# A nanobody at the strands and helices of Helicobacter RNase HII

A single histidine sits on a helix at one side of this binding site, next to a strand lined with aromatic residues. It belongs to our target, ribonuclease HII from Helicobacter, an enzyme that cuts RNA paired with DNA. The binder is a 123-residue nanobody. Every structure and outcome here is computed rather than measured, so the effects on binding may not hold in the lab.

Target sequence: MVCGIDEAGRGCLCGSLFVCGVLGEENMLSSLGIKDSKKLSTKQRFVLDATLQELTKEKRLYFYLIEKSAQDIDTFGISVCMKEALESILRHFLDLRLNIEQFLFDGNTTFGIDKKYSNLHTLIKGDEKNLLIAAASIIAKVAKDSQMLQLHKMYPQYDFASNKGYGTAKHKEAINEFGITPFHRKSFRLS

Starting nanobody: QVQLVESGGGLVQAGGSLRLSCTASGRTSSIKTVAWFRQAPGKERDRVSAITGYGGTTWYHDSVKGRFTISRDNAKNTVYLQMNSLKPEDTAVYYCAAGKVYSIDPGLEYDYWGQGTQVTVSS

Structure prediction before any mutation:
């Protein structure tokens, strides 16, 4: 089995960072059309997420999703939050005592994780190259999008349903006009 | 910190039903997964059911599947375990546990634990 890891929301001005690990056999996912996840509509991602959750209920897939709040990011910094998330994912799946060939993280850095975790490798554009990474990407993105839809209901003036917490011009204009919410990352440049 | 308080335990005849409640207080926004565990006398503590805050994904031990239902009321910070068709083998102390991570995986570690509530099923 392989564990694929990806995150959503690292660059956002608002909301949480989500980091997901998915452990399974890549051939179990080959029929789901996940590999082009960036081309999927928001609705298609939610449908695929529901399908992935059914596989976990059937013990055919394992997942571990970590949320780091805006307060966590402000307190520890984004790099430390990523490091802690990666280490937590690796520790969890290693403790399951399953046959894990390797851990694959979508990116170009491991954020300085403890060297005892020697079986983690980075894979640039990994969500296009590995189905477990693509599955992790979908779960993390859907979790992020779901959070931003809830925040949009609470704070409609920021248009979180559209910008998903990213720093669009309209989002920054809303910050200048209305201020920030408790869910904005105060340690980030917001203007 | 988070405090978990179980309620709804008691004595019931075989075939009967009980509904357990787990109410959370404190920093409840940190709770991502809630599980019910049980421990019968002389046995290991086993996970009975779990529910994530993400998508409401549920898990059931095979011994309770179809008989027990886990559910959530976020407005009340409460998780329920509806236990139907109870058997003497279901007799145990039932514990609520909460974790900071979204997962139903079998090896998940939980960060917060309640005191437990006794369930006794007479034949």
């Amino acid at each position: 089995m392989v564990c694929g890891i990806d995150e959503a929301g690292r660059g956002c001005l608002c909301g949480s960072l989500f980091v997901c690990g998915v452990l399974g056999e890549e051939n179990m996912l080959s029929s789901l059309g996940i590999k082009d996840s960036k081309k999927l509509s928001t609705k298609q991602r939610f449908v695929l997420d529901a399908t992935l959750q059914e596989l976990t209920k059937e013990k055919r897939l394992y997942f571990y999703l970590i949320e780091k709040s805006a307060q966590d990011i402000d307190t520890f910094g984004i790099s430390v939050c990523m490091k802690e998330a990666l280490e937590s994912i690796l520790r969890h799946f290693l403790d399951l005592r399953l046959n894990i060939e390797q851990f694959l993280f979508d990116g170009n850095t491991t954020f300085g994780i403890d060297k005892k975790y020697s079986n983690l490798h980075t894979l640039i554009k990994g969500d296009e190259k590995n189905l477990l990474i693509a599955a992790a990407s979908i779960i993390a993105k859907v979790a992020k999008d779901s959070q931003m839809l809830q925040l949009h209901k609470m704070y409609p003036q920021y248009d979180f349903a559209s910008n998903k917490g990213y720093g669009t011009a309209k989002h920054k204009e809303a910050i200048n006009e209305f201020g920030i919410t408790p869910f904005h990352r105060k340690s980030f440049r917001l203007s | 910190q988070v405090q978990l308080v179980e309620s709804g335990g008691g004595l019931v005849q075989a075939g009967g039903s009980l509904r357990l409640s787990c109410t959370a207080s404190g920093r409840t926004s940190s709770i991502k997964t809630v599980a019910w565990f049980r421990q019968a006398p002389g046995k290991e503590r086993d996970r009975v059911s779990a529910i994530t805050g993400y998508g409401g994904t549920t898990w059931y031990h095979d011994s309770v599947k179809g008989r027990f239902t886990i559910s959530r009321d976020n407005a009340k910070n409460t998780v329920y375990l509806q236990m139907n068709s109870l058997k003497p083998e279901d007799t145990a102390v039932y514990y609520c546990a909460a974790g900071k991570v979204y997962s139903i995986d079998p090896g998940l570690e939980y960060d917060y634990w309640g005191q437990g509530t006794q369930v006794t099923v007479s034949s």

Numbering runs sequentially along each chain and follows no antibody scheme. At the start, the nanobody's CDR3 loop lies along the target strand from Tyr62 to Glu67 and reaches that histidine, His92. CDR1 meets target Glu67, while CDR2 faces the helices bearing target Asp49, Gln53 and Val142. Each variant makes its swaps in the working design, the best nanobody so far, and is compared with it.

## Along the target strand

Q: Binder Val101 rests against target Tyr64 and Ile66. Binder Asp105 touches target Tyr62 and hydrogen-bonds to His92 and the Phe63 backbone. Is V101L+D105F predicted to outperform the working design?

A: No, it is predicted to underperform. The nanobody docks differently, with Leu101 against target Ser146 and Gln150, and Phe105 against target Phe183. A phenylalanine side chain cannot make the aspartate's hydrogen bonds, which may contribute, but the two swaps cannot be separated here.

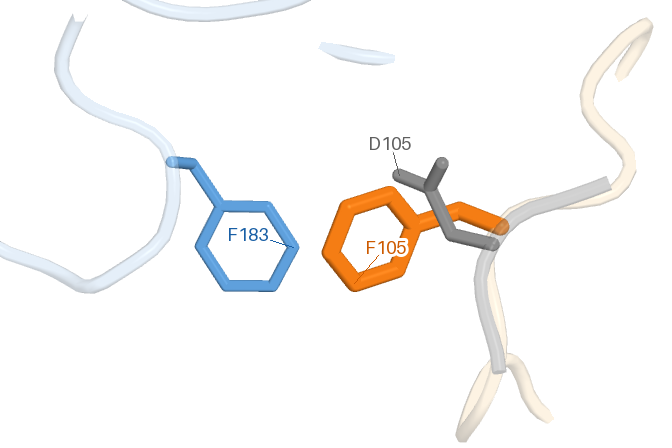
D105F near target Phe183, with the old binder laid onto the new pose, the old side chain gray, the new one orange and target residues blue. These views use one predicted model apiece and draw its polar contacts as dashes; a bond that most other predictions lack is treated as absent in the text.

Q: Binder Tyr102 lies against target Leu65, pairs with it backbone to backbone, and hydrogen-bonds to target Glu67. Does Y102M raise, lower or preserve predicted binding?

A: It lowers it sharply, and no reliable docking emerges. Methionine is hydrophobic but has neither ring nor hydroxyl, suggesting that backbone pairing needs support from the side chain.

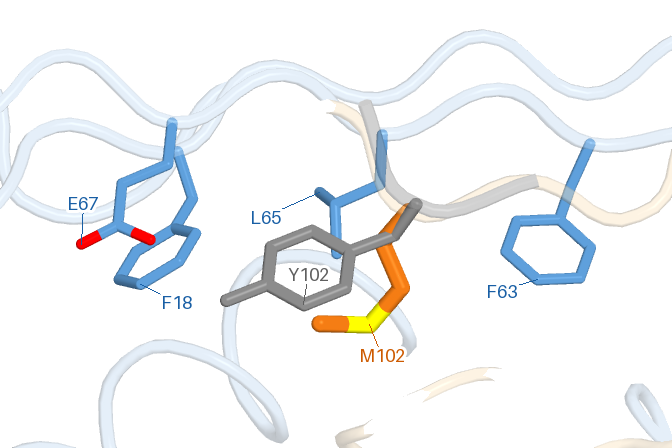
Y102M with target Phe18, Phe63, Leu65 and Glu67.

Q: Binder Lys32, in CDR1, forms a salt bridge with target Glu67. What would you expect K32P to do to binding, if anything?

A: Probably weaken it a great deal. Pro32 makes no lasting contact, binder Ile104 leaves target Thr56 and Lys57, and binder Asp105 loses its bond to the target Phe63 backbone. Both the missing charge and proline's rigid backbone could be responsible.

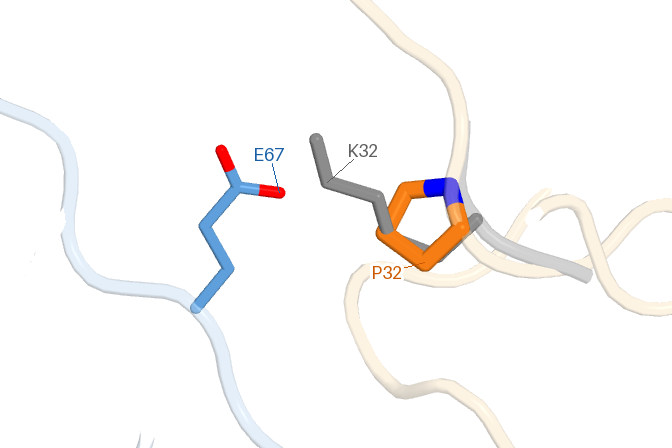
K32P beside target Glu67.

Q: Binder Ile104 sits against target Thr56 and Lys57. Does the I104L variant beat the working design in predicted binding?

A: Yes, it does, and I104L is carried forward. Leu104 only grazes target Thr56 and Phe63. Binder Tyr54 trades target Asp49 and Leu65 for Ser146, Gln147 and Gln150. Moving the side chain's branch away from the backbone may ease the loop's fit, but the contacts offer no clear explanation.

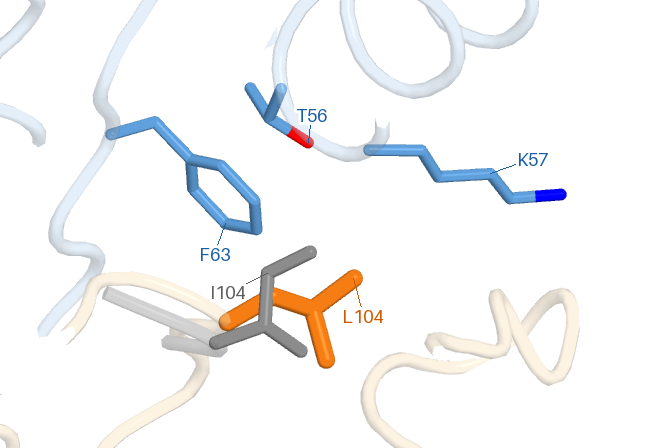
I104L with target Thr56, Lys57 and Phe63.

## Around Phe63 and the rim

Q: Consider T52L+D105N. Binder Thr52 just brushes target Phe63, while binder Asp105 bonds to that residue's backbone and to target His92. Does predicted binding rise, fall or hold?

A: It rises, and both swaps join the working design. Leu52 settles against target Phe63, and Asn105 keeps the hydrogen bonds. Binder Tyr54 returns to target Asp49 and Leu65, giving up its recent contacts. Leucine is a natural partner for an aromatic ring, though this variant alone cannot assign the credit.

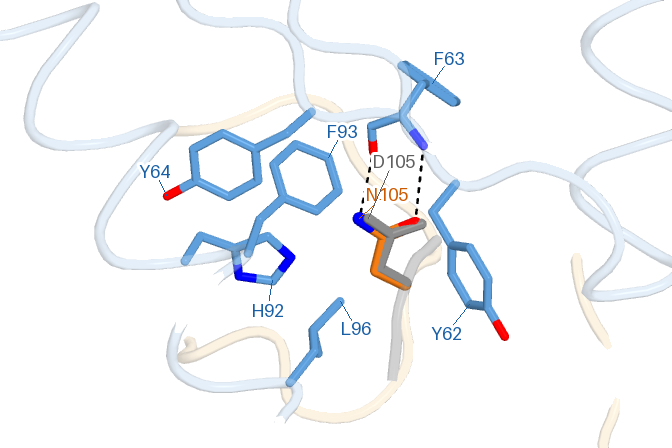
D105N with target Tyr62, Phe63, Tyr64 and His92.

Q: Binder Arg27, in CDR1, has no persistent contact with the target. How would you expect R27G to affect binding?

A: Probably very little, so the working design keeps Arg27. Gly27 does not engage the target either, and the arginine side chain seems to contribute little.

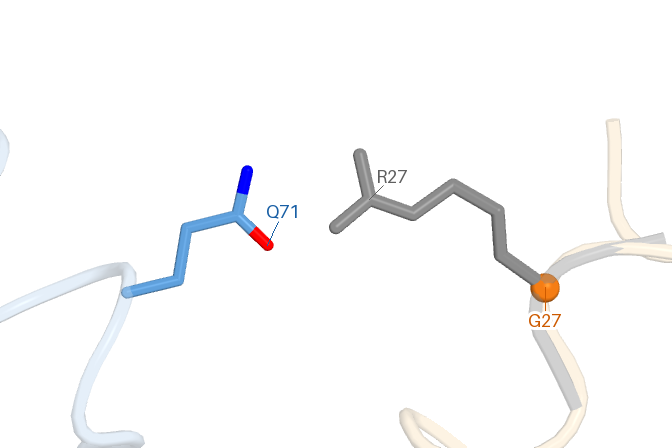
R27G with target Gln71.

Q: Binder Arg27 stays clear of the target, and binder Gly107 skims target His92. Is R27F+G107P predicted to bind better than the working design?

A: No, it is predicted to bind far worse. Phe27 finds no steady partner, and Pro107 grazes target Leu96. Binder Asn105, Pro106 and Leu108 lose their holds on target His92, Tyr62 and Tyr64, respectively. These losses surround position 107, hinting that the loop needs glycine's flexibility, although Phe27 cannot be excluded.

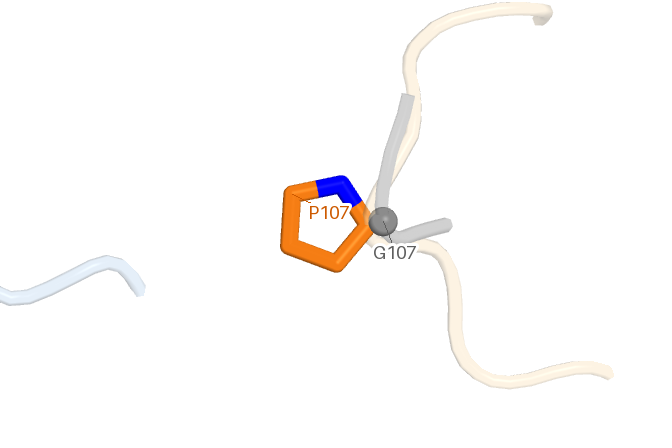
G107P, with the old binder laid onto the new pose and no target residue near enough to draw.

Q: Binder Leu52 leans on target Phe63, and binder Gly107 lightly touches target His92. Does L52Y+G107Y raise, lower or preserve predicted binding?

A: It lowers it greatly, leaving no trustworthy model of the complex. Either large ring could crowd the interface, and losing the glycine could again distort CDR3.

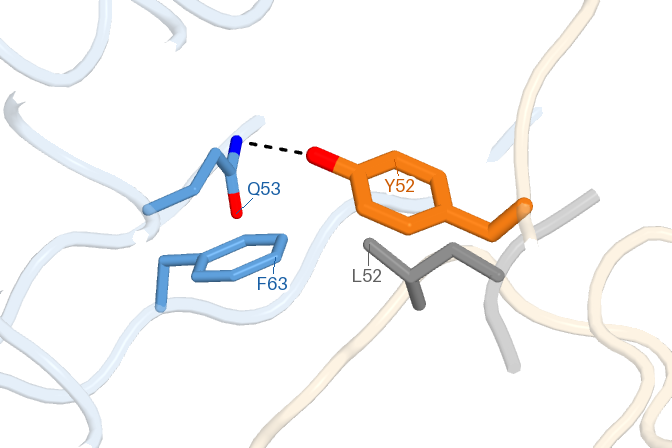
L52Y with target Gln53 and Phe63.

Q: Binder Thr58 makes glancing contact with target Lys57. What should T58K do to binding strength?

A: Probably weaken it. Lys58 makes the same faint contact, and binder Tyr54 picks up target Val142. Repulsion between the two lysines is plausible, but the contacts do not establish it.

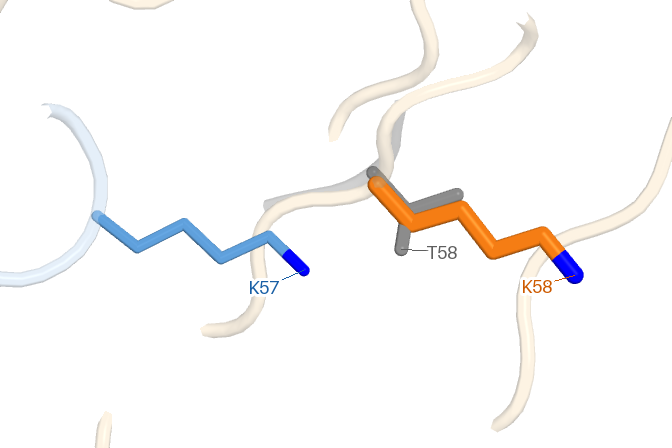
T58K beside target Lys57.

## The middle of CDR3

Q: Binder Tyr102 still holds target Leu65 and Glu67. Is it fair to say that Y102G outperforms the working design in the predictions?

A: No, it falls far behind, with no dependable docking. Glycine could still pair through its backbone, but it offers no side chain to cover target Leu65 and probably loosens the loop.

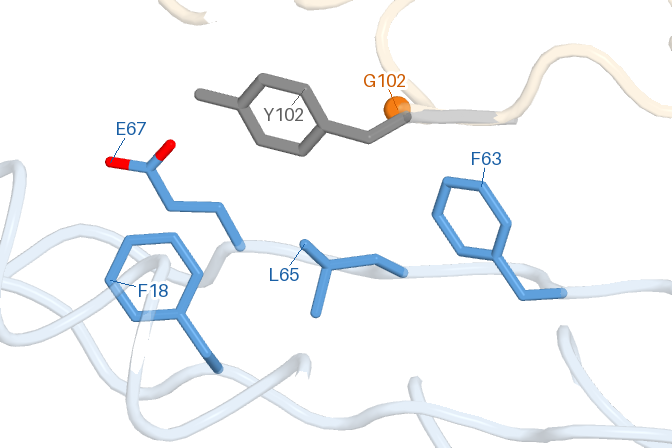
Y102G laid onto the earlier design's pose, with target Phe18, Phe63, Leu65 and Glu67.

Q: Consider S103D. Binder Ser103 hydrogen-bonds to the target Phe63 backbone and nestles against target Tyr64. Does predicted binding go up, go down or stay level?

A: It goes down steeply. The nanobody shifts, and Asp103 has no stable contact. Binder Lys32, Leu52 and Val101 leave target Glu67, Phe63 and Tyr64, respectively, as Leu52 moves to target Gln53 and binder Tyr54 adds contacts with target Asp49 and Val142. A larger, charged group probably fits poorly so close to the strand.

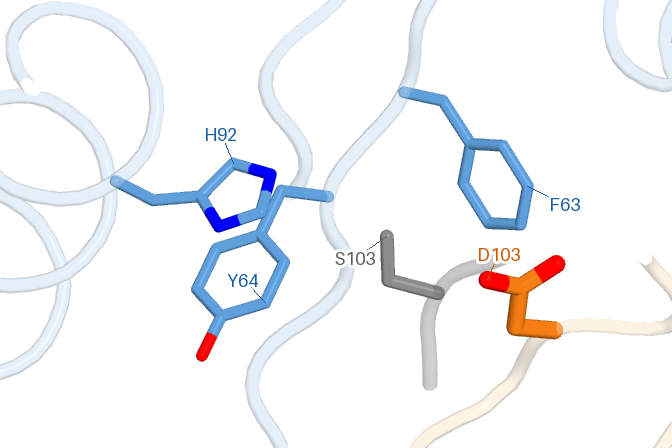
S103D with target Phe63, Tyr64 and His92.

Q: What would you expect from Y102E, which replaces the binder tyrosine touching target Leu65 and Glu67?

A: Probably much weaker binding. No convincing complex forms. Glutamate lacks the ring and would bring a negative charge toward target Glu67, where tyrosine can donate a hydrogen bond.

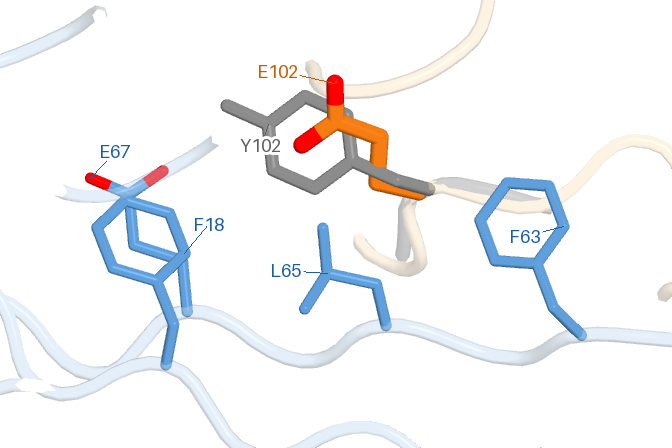
Y102E laid onto the earlier design's pose, with target Phe18, Phe63, Leu65 and Glu67.

## The flanking helices and the end of the strand

Q: Binder Gly55, in CDR2, has no regular contact with the target. Is G55N predicted to outperform the working design?

A: Yes, and it becomes the new working design. Asn55 hydrogen-bonds to target Asp49, while binder Tyr54 gains close contact with target Asp49 and Val142. An amide is a good donor for a carboxylate, and this bond may steady CDR2 against the helix.

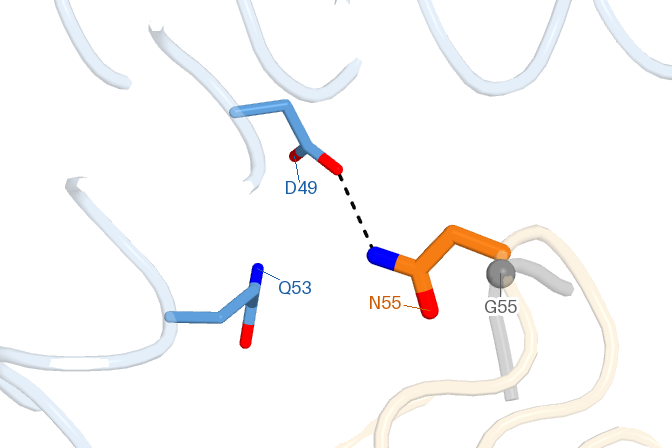
G55N with target Asp49 and Gln53.

Q: Binder Asn105 touches target Tyr62 and bonds to His92 and the Phe63 backbone. Does N105F raise, lower or preserve predicted binding?

A: It lowers it. Phe105 lies among target Tyr62, Tyr64 and Leu96, but the hydrogen bonds vanish and binder Pro106 leaves target Tyr62. Hydrophobic contact apparently does not repay the lost polar bonds.

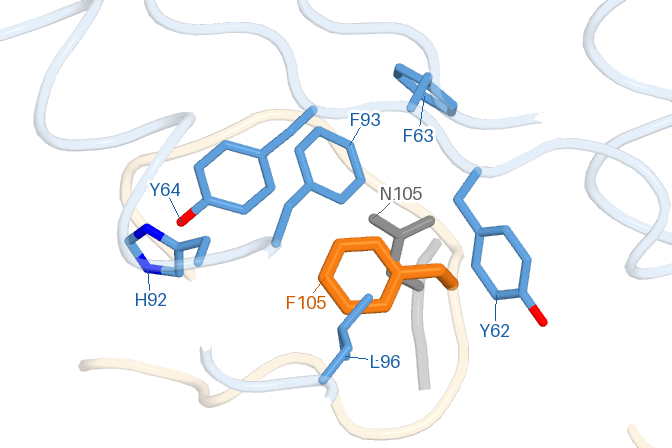
N105F with target Tyr62, Phe63, Tyr64, His92 and Leu96.

Q: Binder Tyr54 bonds to target Asp49 and Gln53 and lies against Leu65, Val142 and Ala143. Binder Tyr102 grips target Leu65 and Glu67. What is Y54N+Y102Q likely to do to binding?

A: Probably weaken it severely, and the docking becomes too uncertain to read. Amides can hydrogen-bond but cannot replace a ring's broad surface. Since swaps at 102 alone have been so costly, this says little about Tyr54 itself.

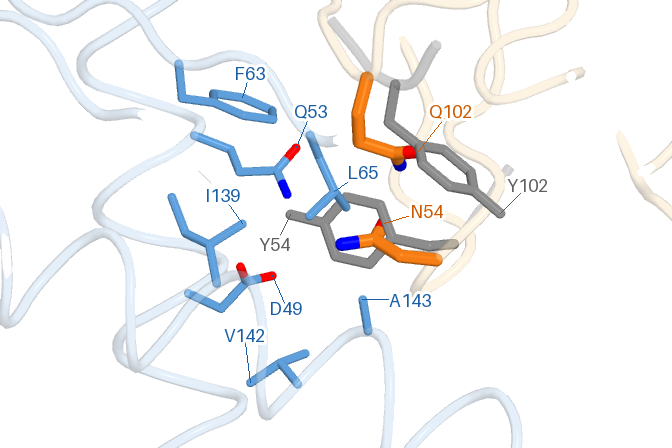
Y54N+Y102Q with target Asp49, Gln53, Leu65, Val142 and Ala143.

Q: N105D restores the starting residue where binder Asn105 bonds to target His92 and the Phe63 backbone. Does it beat the working design in predicted binding?

A: No, the two are on par, and Asn105 stays. Asp105 keeps those bonds and sits closer to target His92, while binder Leu104 settles onto target Phe63. Shape and hydrogen bonding seem to matter more than charge here, which points to T52L as the likelier source of the earlier paired gain.

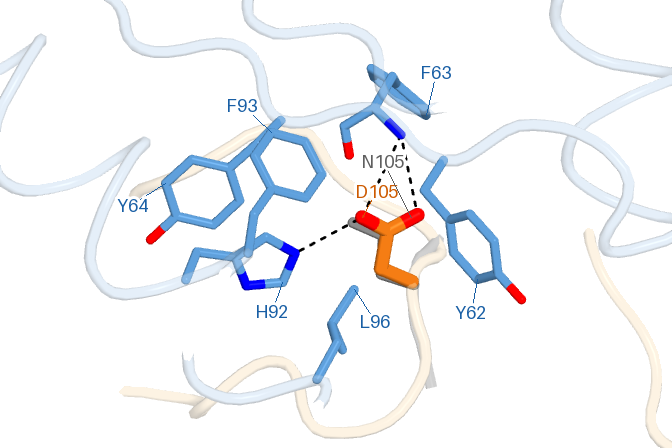
N105D with target Tyr62, Phe63, Tyr64 and His92.

Q: Consider Y102W+N105S. Binder Tyr102 bonds to target Leu65 and Glu67, and binder Asn105 to target Phe63 and His92. Is predicted binding raised, lowered or preserved?

A: It is lowered substantially. Trp102 keeps the backbone pairing and touches target Phe18, Leu65 and Glu67, but makes no hydrogen bond to Glu67. Ser105 holds target His92 but misses Tyr62 and the Phe63 backbone. Binder Leu108 reaches target His92, binder Tyr54 leaves target Val142, and binder Glu109 nears the like-charged target Asp95. Either swap could be responsible, since each gives up a hydrogen bond.

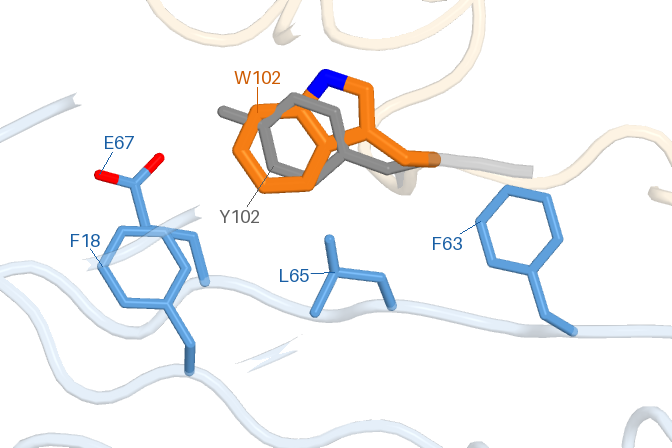
Y102W with target Phe18, Phe63, Leu65 and Glu67.

Q: Binder Lys32 pairs with target Glu67. What would you expect K32R to do to binding, if anything?

A: Probably nothing much, so Lys32 remains. Arg32 forms the same salt bridge, suggesting that either long, positive side chain will serve.

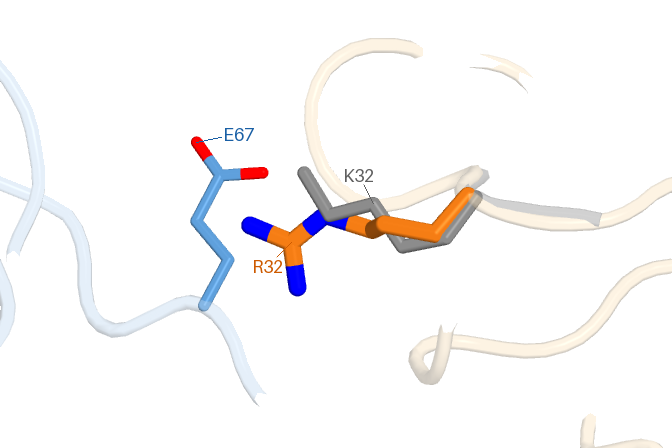
K32R beside target Glu67.

## What this target asks of a binder

The best design overall carries T52L+G55N+I104L+D105N. It is predicted to bind far better than the starting nanobody, with a confidently modelled interface.

Final nanobody: QVQLVESGGGLVQAGGSLRLSCTASGRTSSIKTVAWFRQAPGKERDRVSAILGYNGTTWYHDSVKGRFTISRDNAKNTVYLQMNSLKPEDTAVYYCAAGKVYSLNPGLEYDYWGQGTQVTVSS

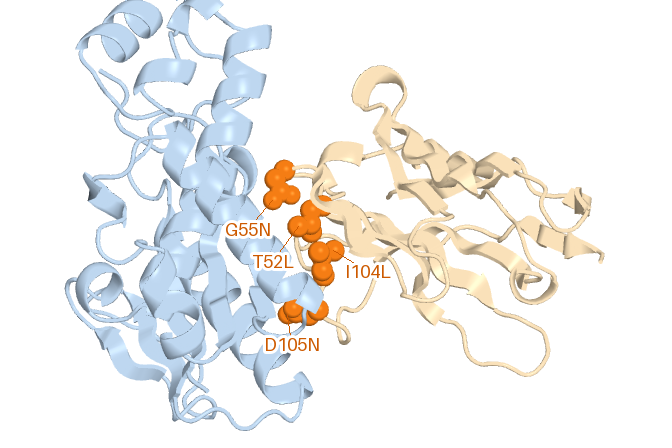
The whole final complex, with the target pale blue, the binder pale orange and the side chains that differ from the start as orange spheres.

The predictions favor a CDR3 that hydrogen-bonds along the target strand. Binder position 102 prefers tyrosine, whose ring covers target Leu65 and whose hydroxyl suits Glu67. Position 103 favors small, neutral serine over aspartate, and 104 favors leucine over isoleucine. Position 105 takes asparagine or aspartate to link the target's Phe63 backbone and His92.

Around this core, the models favor lysine or arginine at binder position 32 for target Glu67, leucine at 52 for target Phe63, and asparagine at 55 for target Asp49. Binder Val101, Tyr54 and Gly107 look worth keeping, though each was only changed alongside another residue.

The predictions argue against replacing binder Tyr102, putting proline at 32, or placing lysine at 58 beside target Lys57. They also disfavor phenylalanine at 105, where this target appears to reward well-placed hydrogen bonds over hydrophobic bulk.